The starting design is a 92-residue minibinder that the prediction cannot place with confidence on its target, a Rap1a immunity protein domain-containing protein from Vibrio agarilyticus. All structures and binding effects here come from computational modelling, not measurement.

Target: MLLMLSFSVQAEYTKDDESICVAGRTAAGLIMHYRQQGESAQDLFDYFGSVDVPKSVKSIYIKLVEQAYKLPKVSNLEYKEMAISQFEERTYALCKEQRSK

Starting design: MSDIDIFDDGFREVMTQPYPPKRLIRKLFDLKVLFFSALMNRDSDNDDEMEALARRLRRIVKRYRGRRLRYADGDEDGDDDFDADADDEDED

Each variant makes substitutions in the parent, the best binder so far. Residues belong to the binder unless identified as the target's.

The first variant, F11→Q with M15→H, is predicted to bind worse than the start. Both substitutions make the first helix more polar, but neither design has a reliable pose, so contacts cannot explain the result.

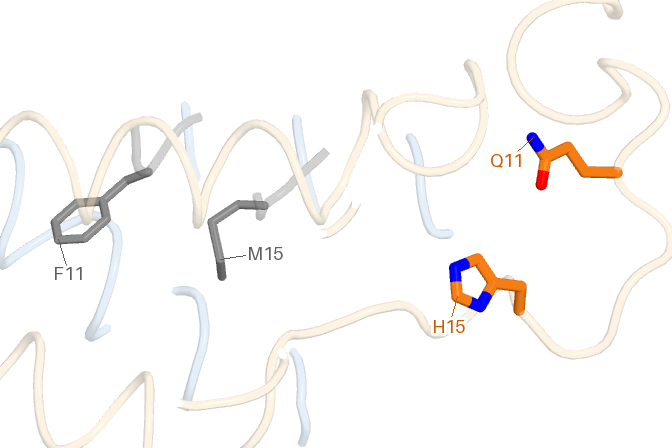
M15→H and F11→Q, with the old binder overlaid on the new pose and no target residue near enough to draw; close-ups show old side chains in gray, new ones in orange and target residues in blue. These views use one predicted model apiece and draw its polar contacts as dashes; only those that persist from model to model count as bonds in the text.

With I25→L and L39→F, both in the second helix, computed binding goes up and a defined pose appears. L25 lies against the target's H33 and Y34, and F39 against its I20. Nonpolar anchors at well-separated points could steady the helix, though their contributions cannot be separated here. This variant becomes the parent.

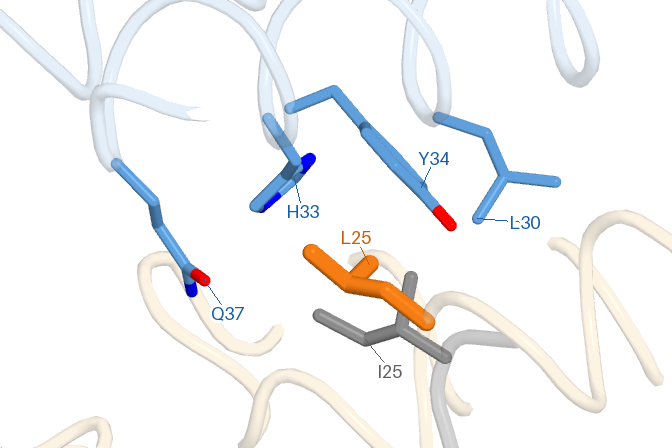
I25→L beside the target's L30, H33, Y34 and Q37.

S2→Y with F36→W comes out far behind in the prediction. S2, in the opening loop, only brushed the target's S19, whereas F36 sat among its I20, A23, V57, I60 and Y61. The pose is now uncertain. Tryptophan may be too large for that hydrophobic pocket, although it is not tested alone.

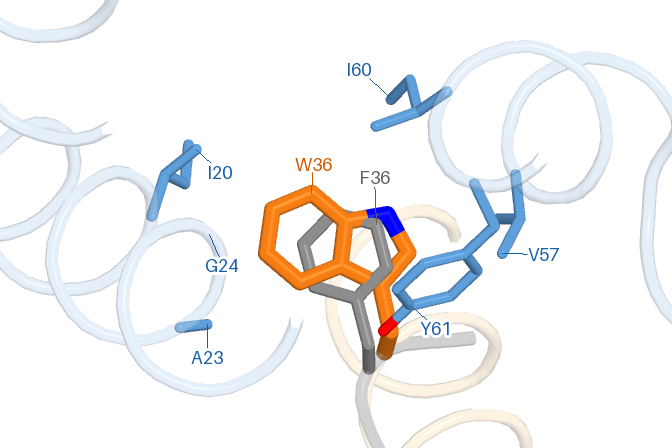
F36→W among the target's I20, A23, G24, V57, I60 and Y61.

Combining D5→Q, R26→H and V33→L lowers computed binding. In the parent, D5 hydrogen-bonds to the target's S19, R26 grazes its Y34, and V33 nestles against its Y47, F48, V53 and Y61. The variant has no dependable pose, leaving it unclear which change matters.

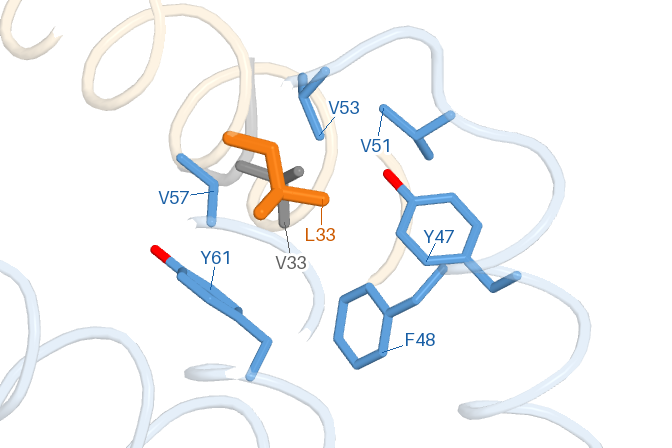
V33→L with the target's Y47, F48, V51, V53, V57 and Y61.

L34→K alone is predicted to bind better. This second-helix leucine only skimmed the target's V51 and V53, and lysine still skims V51, while R26 settles against the target's Y34. A charged side chain plausibly suits this exposed edge better than a greasy one. K34 is carried forward.

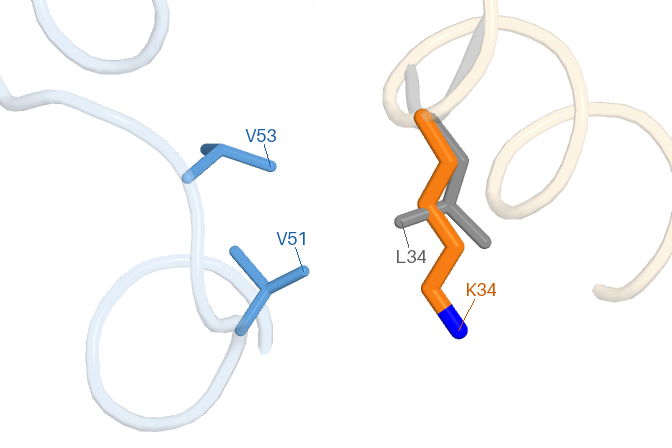
L34→K near the target's V51 and V53.

Next come D5→E, F39→L and R65→L, and computed binding goes down. Loop positions 5 and 65 make no lasting contact before or after. L39 touches the target's I20 as well as the S19 that F39 touched, but P18, R26 and K32 lose packing against the target's L77, Y34 and L30, respectively. Those indirect losses may outweigh the local gain.

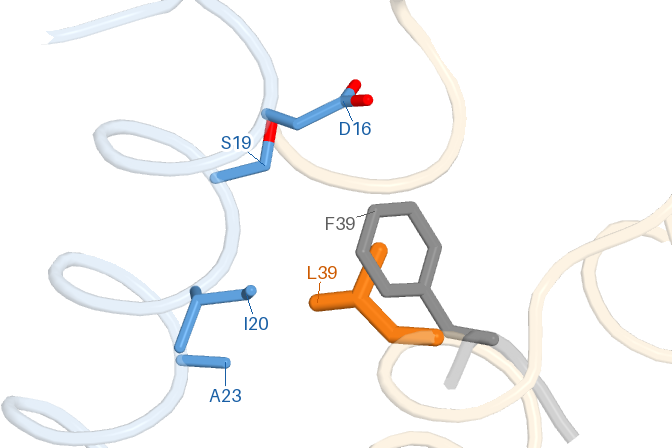
F39→L beside the target's D16, S19, I20 and A23.

A variant carrying V33→M, F36→M and Y71→G is predicted to bind far worse. M33 reaches the target's V51 and K58 but leaves its Y47, and M36 gives up its I60. D30 also loses a hydrogen bond to the target's Y47. Position 71 has no persistent target contact, though glycine could loosen the binder's loop. No one substitution can be blamed.

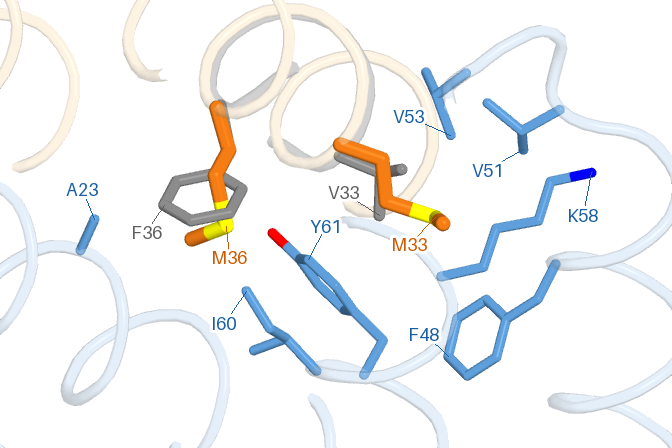
V33→M and F36→M among the target's A23, F48, V51, V53, K58, I60 and Y61.

M1→P, D8→H and N41→A, all in loops, together come out behind in the prediction. Position 1 stays clear of the target. H8 keeps the aspartate's contact with the target's V22 but not its T26, and A41 loses a faint touch on its P54. K32 also leaves the target's L30, so small losses may be adding up.

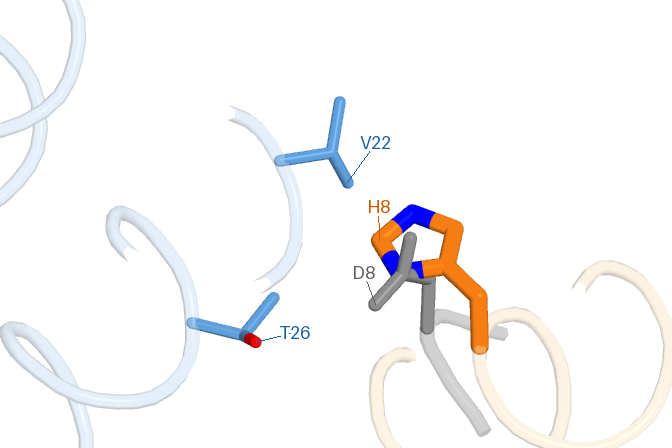
D8→H next to the target's V22 and T26.

When D8→H is paired with Y19→R, computed binding drops sharply. H8 hydrogen-bonds to the target's T26, but R19 loses the tyrosine's contact with its K80, perhaps because the two positive charges repel. Nearby, P20 loses a backbone hydrogen bond to the target's Q37, and K22 parts from its E39, suggesting that this whole stretch is disturbed.

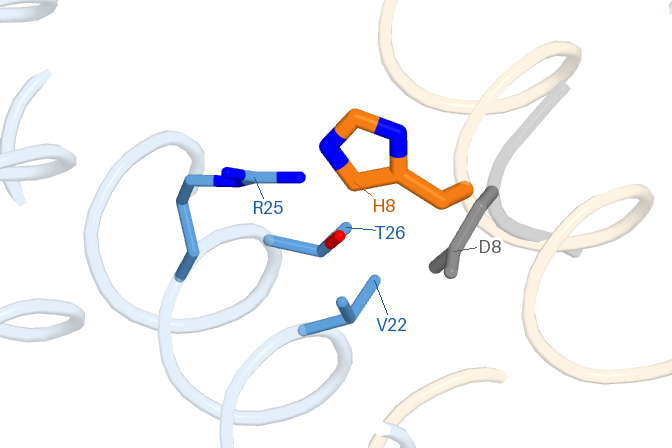
D8→H with the target's V22, R25 and T26.

F11→I by itself is predicted to bind worse. The phenylalanine rested on the target's T26 and L30, while isoleucine holds no stable contact. The pose shifts, taking M15 off the target's L30 and H33 and bringing E51 near its similarly charged D16. The ring appears to position the first helix in a way that a shorter, branched side chain cannot.

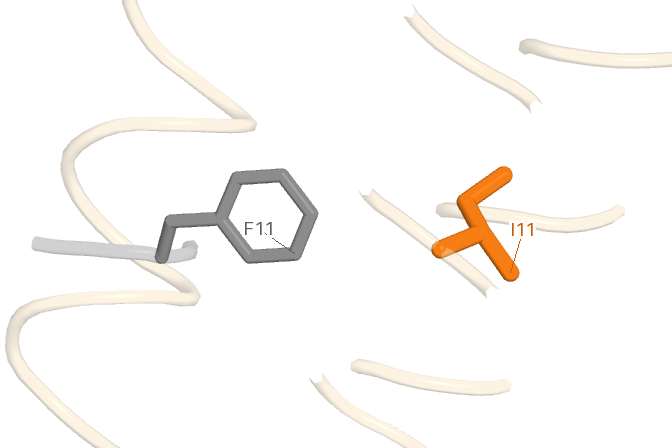
F11→I, with the old binder overlaid on the new pose and no target residue within drawing range.

The variant with M15→L, K32→S and V33→M comes out ahead in the prediction. L15 keeps the methionine's contacts with the target's L30 and H33. Where K32 reached the target's T26 and L30, S32 sits against its Y61 and hydrogen-bonds to it. M33 adds a backbone hydrogen bond to the same tyrosine and extends to the target's V51, V57 and K58, leaving Y47. A small residue beside a long, flexible one may let the helix seat closer. All three are kept.

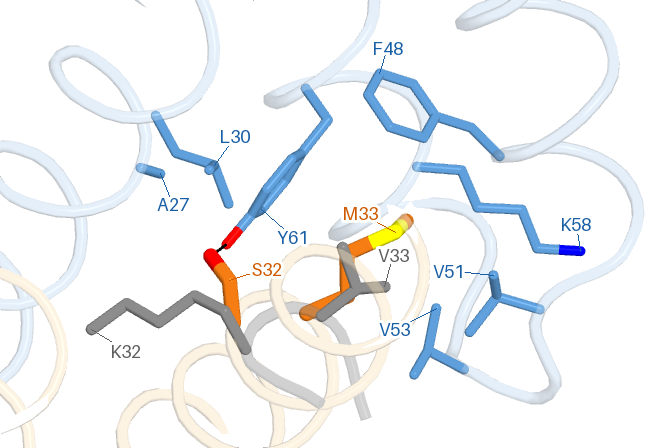
V33→M and K32→S amid the target's A27, L30, F48, V51, V53, K58 and Y61.

P20→L, D30→K and F36→M together raise computed binding. Loop residue L20 turns the proline's glancing contacts into packing against the target's H33 and a backbone hydrogen bond to its Q37. K30 rests on the target's V51, which the aspartate only grazed. M36 stays in the pocket, though without reaching the target's G24 and I60, and R12 gains a salt bridge to the target's E88. The credit belongs to the group, which becomes the parent. Both methionines from the earlier setback are now present, so their effect may depend on context, or Y71→G may have caused that loss.

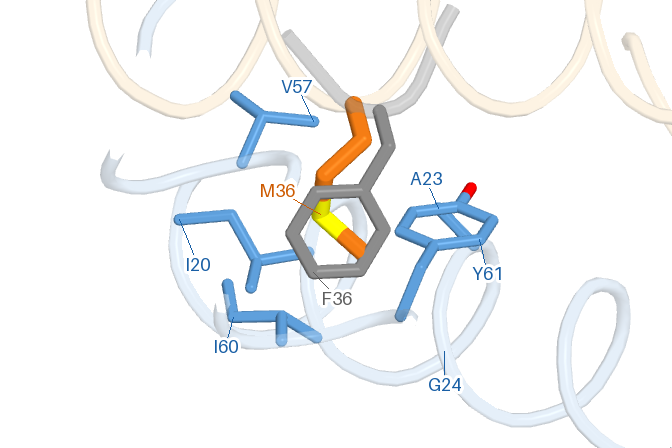
F36→M within the pocket formed by the target's I20, A23, G24, V57, I60 and Y61.

F29→L with L57→A comes out far behind in the prediction. F29, in the second helix, spanned the target's L30, I31, Y34, L44, Y47 and F48. Leucine gains the target's A27 and Y61 but loses Y34, L44 and Y47. Position 57, in the third helix, stays off the interface, though alanine could weaken the binder's own packing.

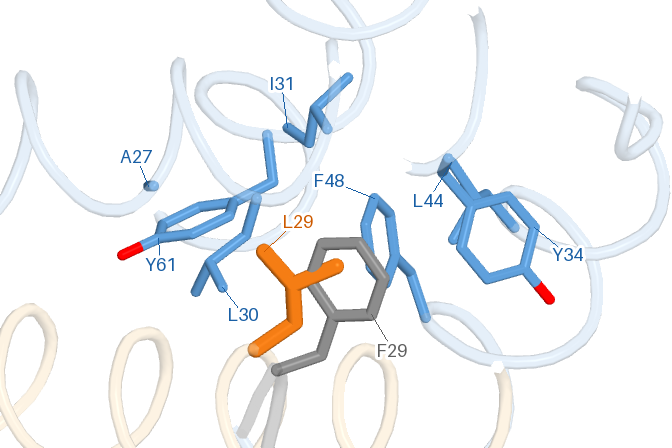
F29→L surrounded by the target's A27, L30, I31, Y34, L44, F48 and Y61.

Combining F29→L with D8→H and S37→A leaves computed binding about level. L29 gives up the same contacts, while H8 brushes the target's V22 and R25, and A37 sits lightly by its V53, P54 and V57. Leucine can therefore be tolerated at 29. Either L57→A drove the previous drop or gains here, such as F11 meeting the target's L30, compensate. The parent stays.

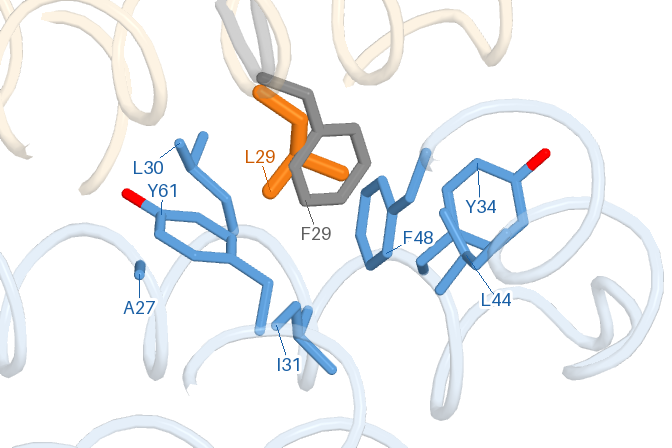
F29→L with the target's A27, L30, I31, Y34, L44, F48 and Y61.

With D8→H, Y19→R and M40→L, computed binding falls steeply. H8 behaves as in the preceding variant, and R19 retains the tyrosine's contact with the target's Q37. L40 keeps the target's I20 but no longer reaches its I60, and M36 comes off that I20. Shortening residue 40 may loosen this end of the helix, although Y19→R, now part of two large drops, is also suspect.

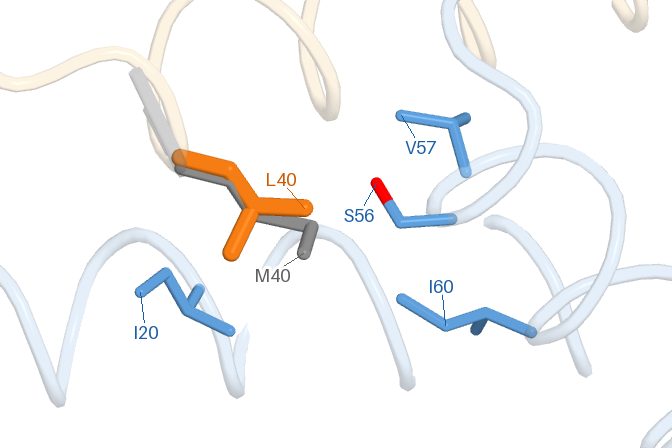
M40→L near the target's I20, S56, V57 and I60.

On its own, S37→A makes little difference to predicted binding. Both side chains lie against the target's V53, suggesting that the hydroxyl adds little. The parent keeps serine.

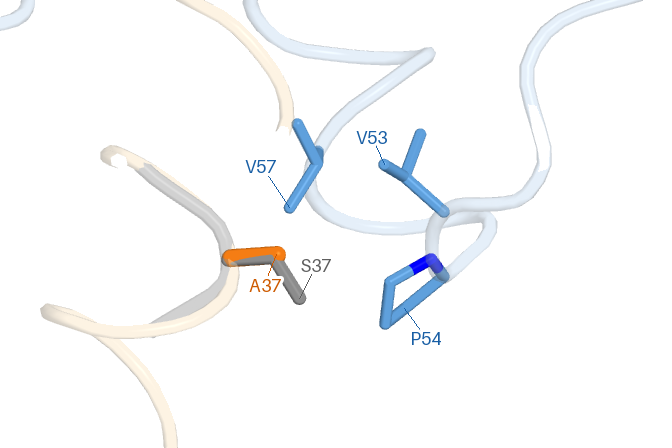
S37→A beside the target's V53, P54 and V57.

F39→L, now alone, is predicted to bind worse. Leucine keeps the target's S19 and I20 but misses its A23. M36 also loses the target's I20, and M33 its backbone hydrogen bond to the target's Y61. The larger ring seems to help seat the surrounding helix.

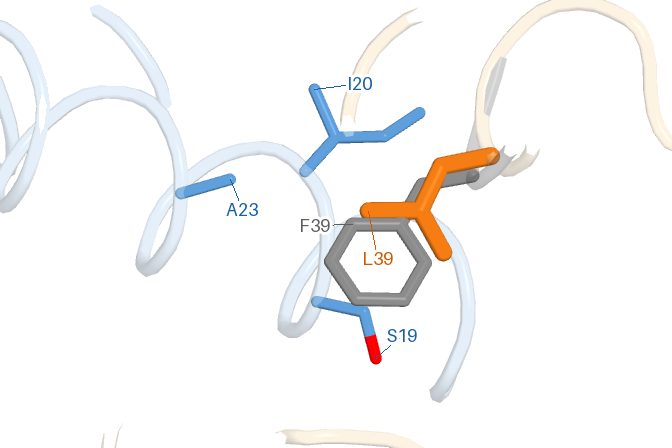
F39→L against the target's S19, I20 and A23.

The best design overall is the variant that introduced L20, K30 and M36, and it also carries M15→L, I25→L, K32→S, V33→M, L34→K and L39→F. It has a confidently modelled interface and is predicted to bind far better than the start.

Final design: MSDIDIFDDGFREVLTQPYLPKRLLRKLFKLSMKFMSAFMNRDSDNDDEMEALARRLRRIVKRYRGRRLRYADGDEDGDDDFDADADDEDED

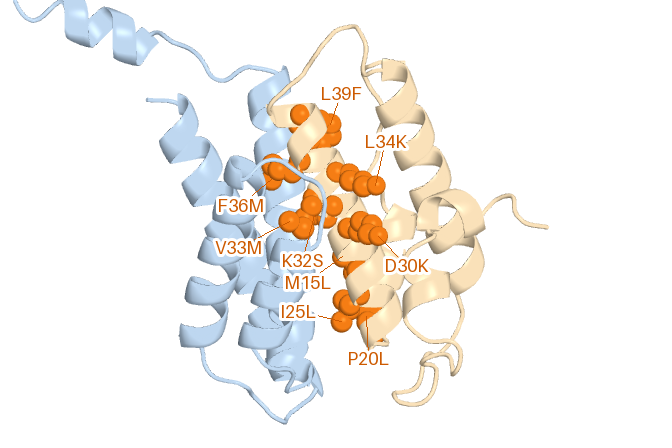
The whole final complex, with the target in pale blue, the binder in pale orange and side chains that differ from the start as orange spheres.

For this target, the predictions favor a helix with a long hydrophobic face. L25 and F29 cover the patch around the target's L30 and Y34, M33 lies by its F48 and V53, and M36, F39 and M40 gather around its I20. Small, polar S32 hydrogen-bonds to the target's Y61, and F11, L15 and L20 extend the interface beyond this helix. At the margins, R12, K22 and R42 pair with the target's E88, E39 and D16.

Single substitutions give the firmest guidance: phenylalanine over isoleucine at 11, phenylalanine over leucine at 39, lysine over leucine at 34, and either serine or alanine at 37. With less certainty, because they appear only in combinations, the predictions argue against tryptophan at 36, arginine at 19, leucine at 40, alanine at 57 and glycine at 71.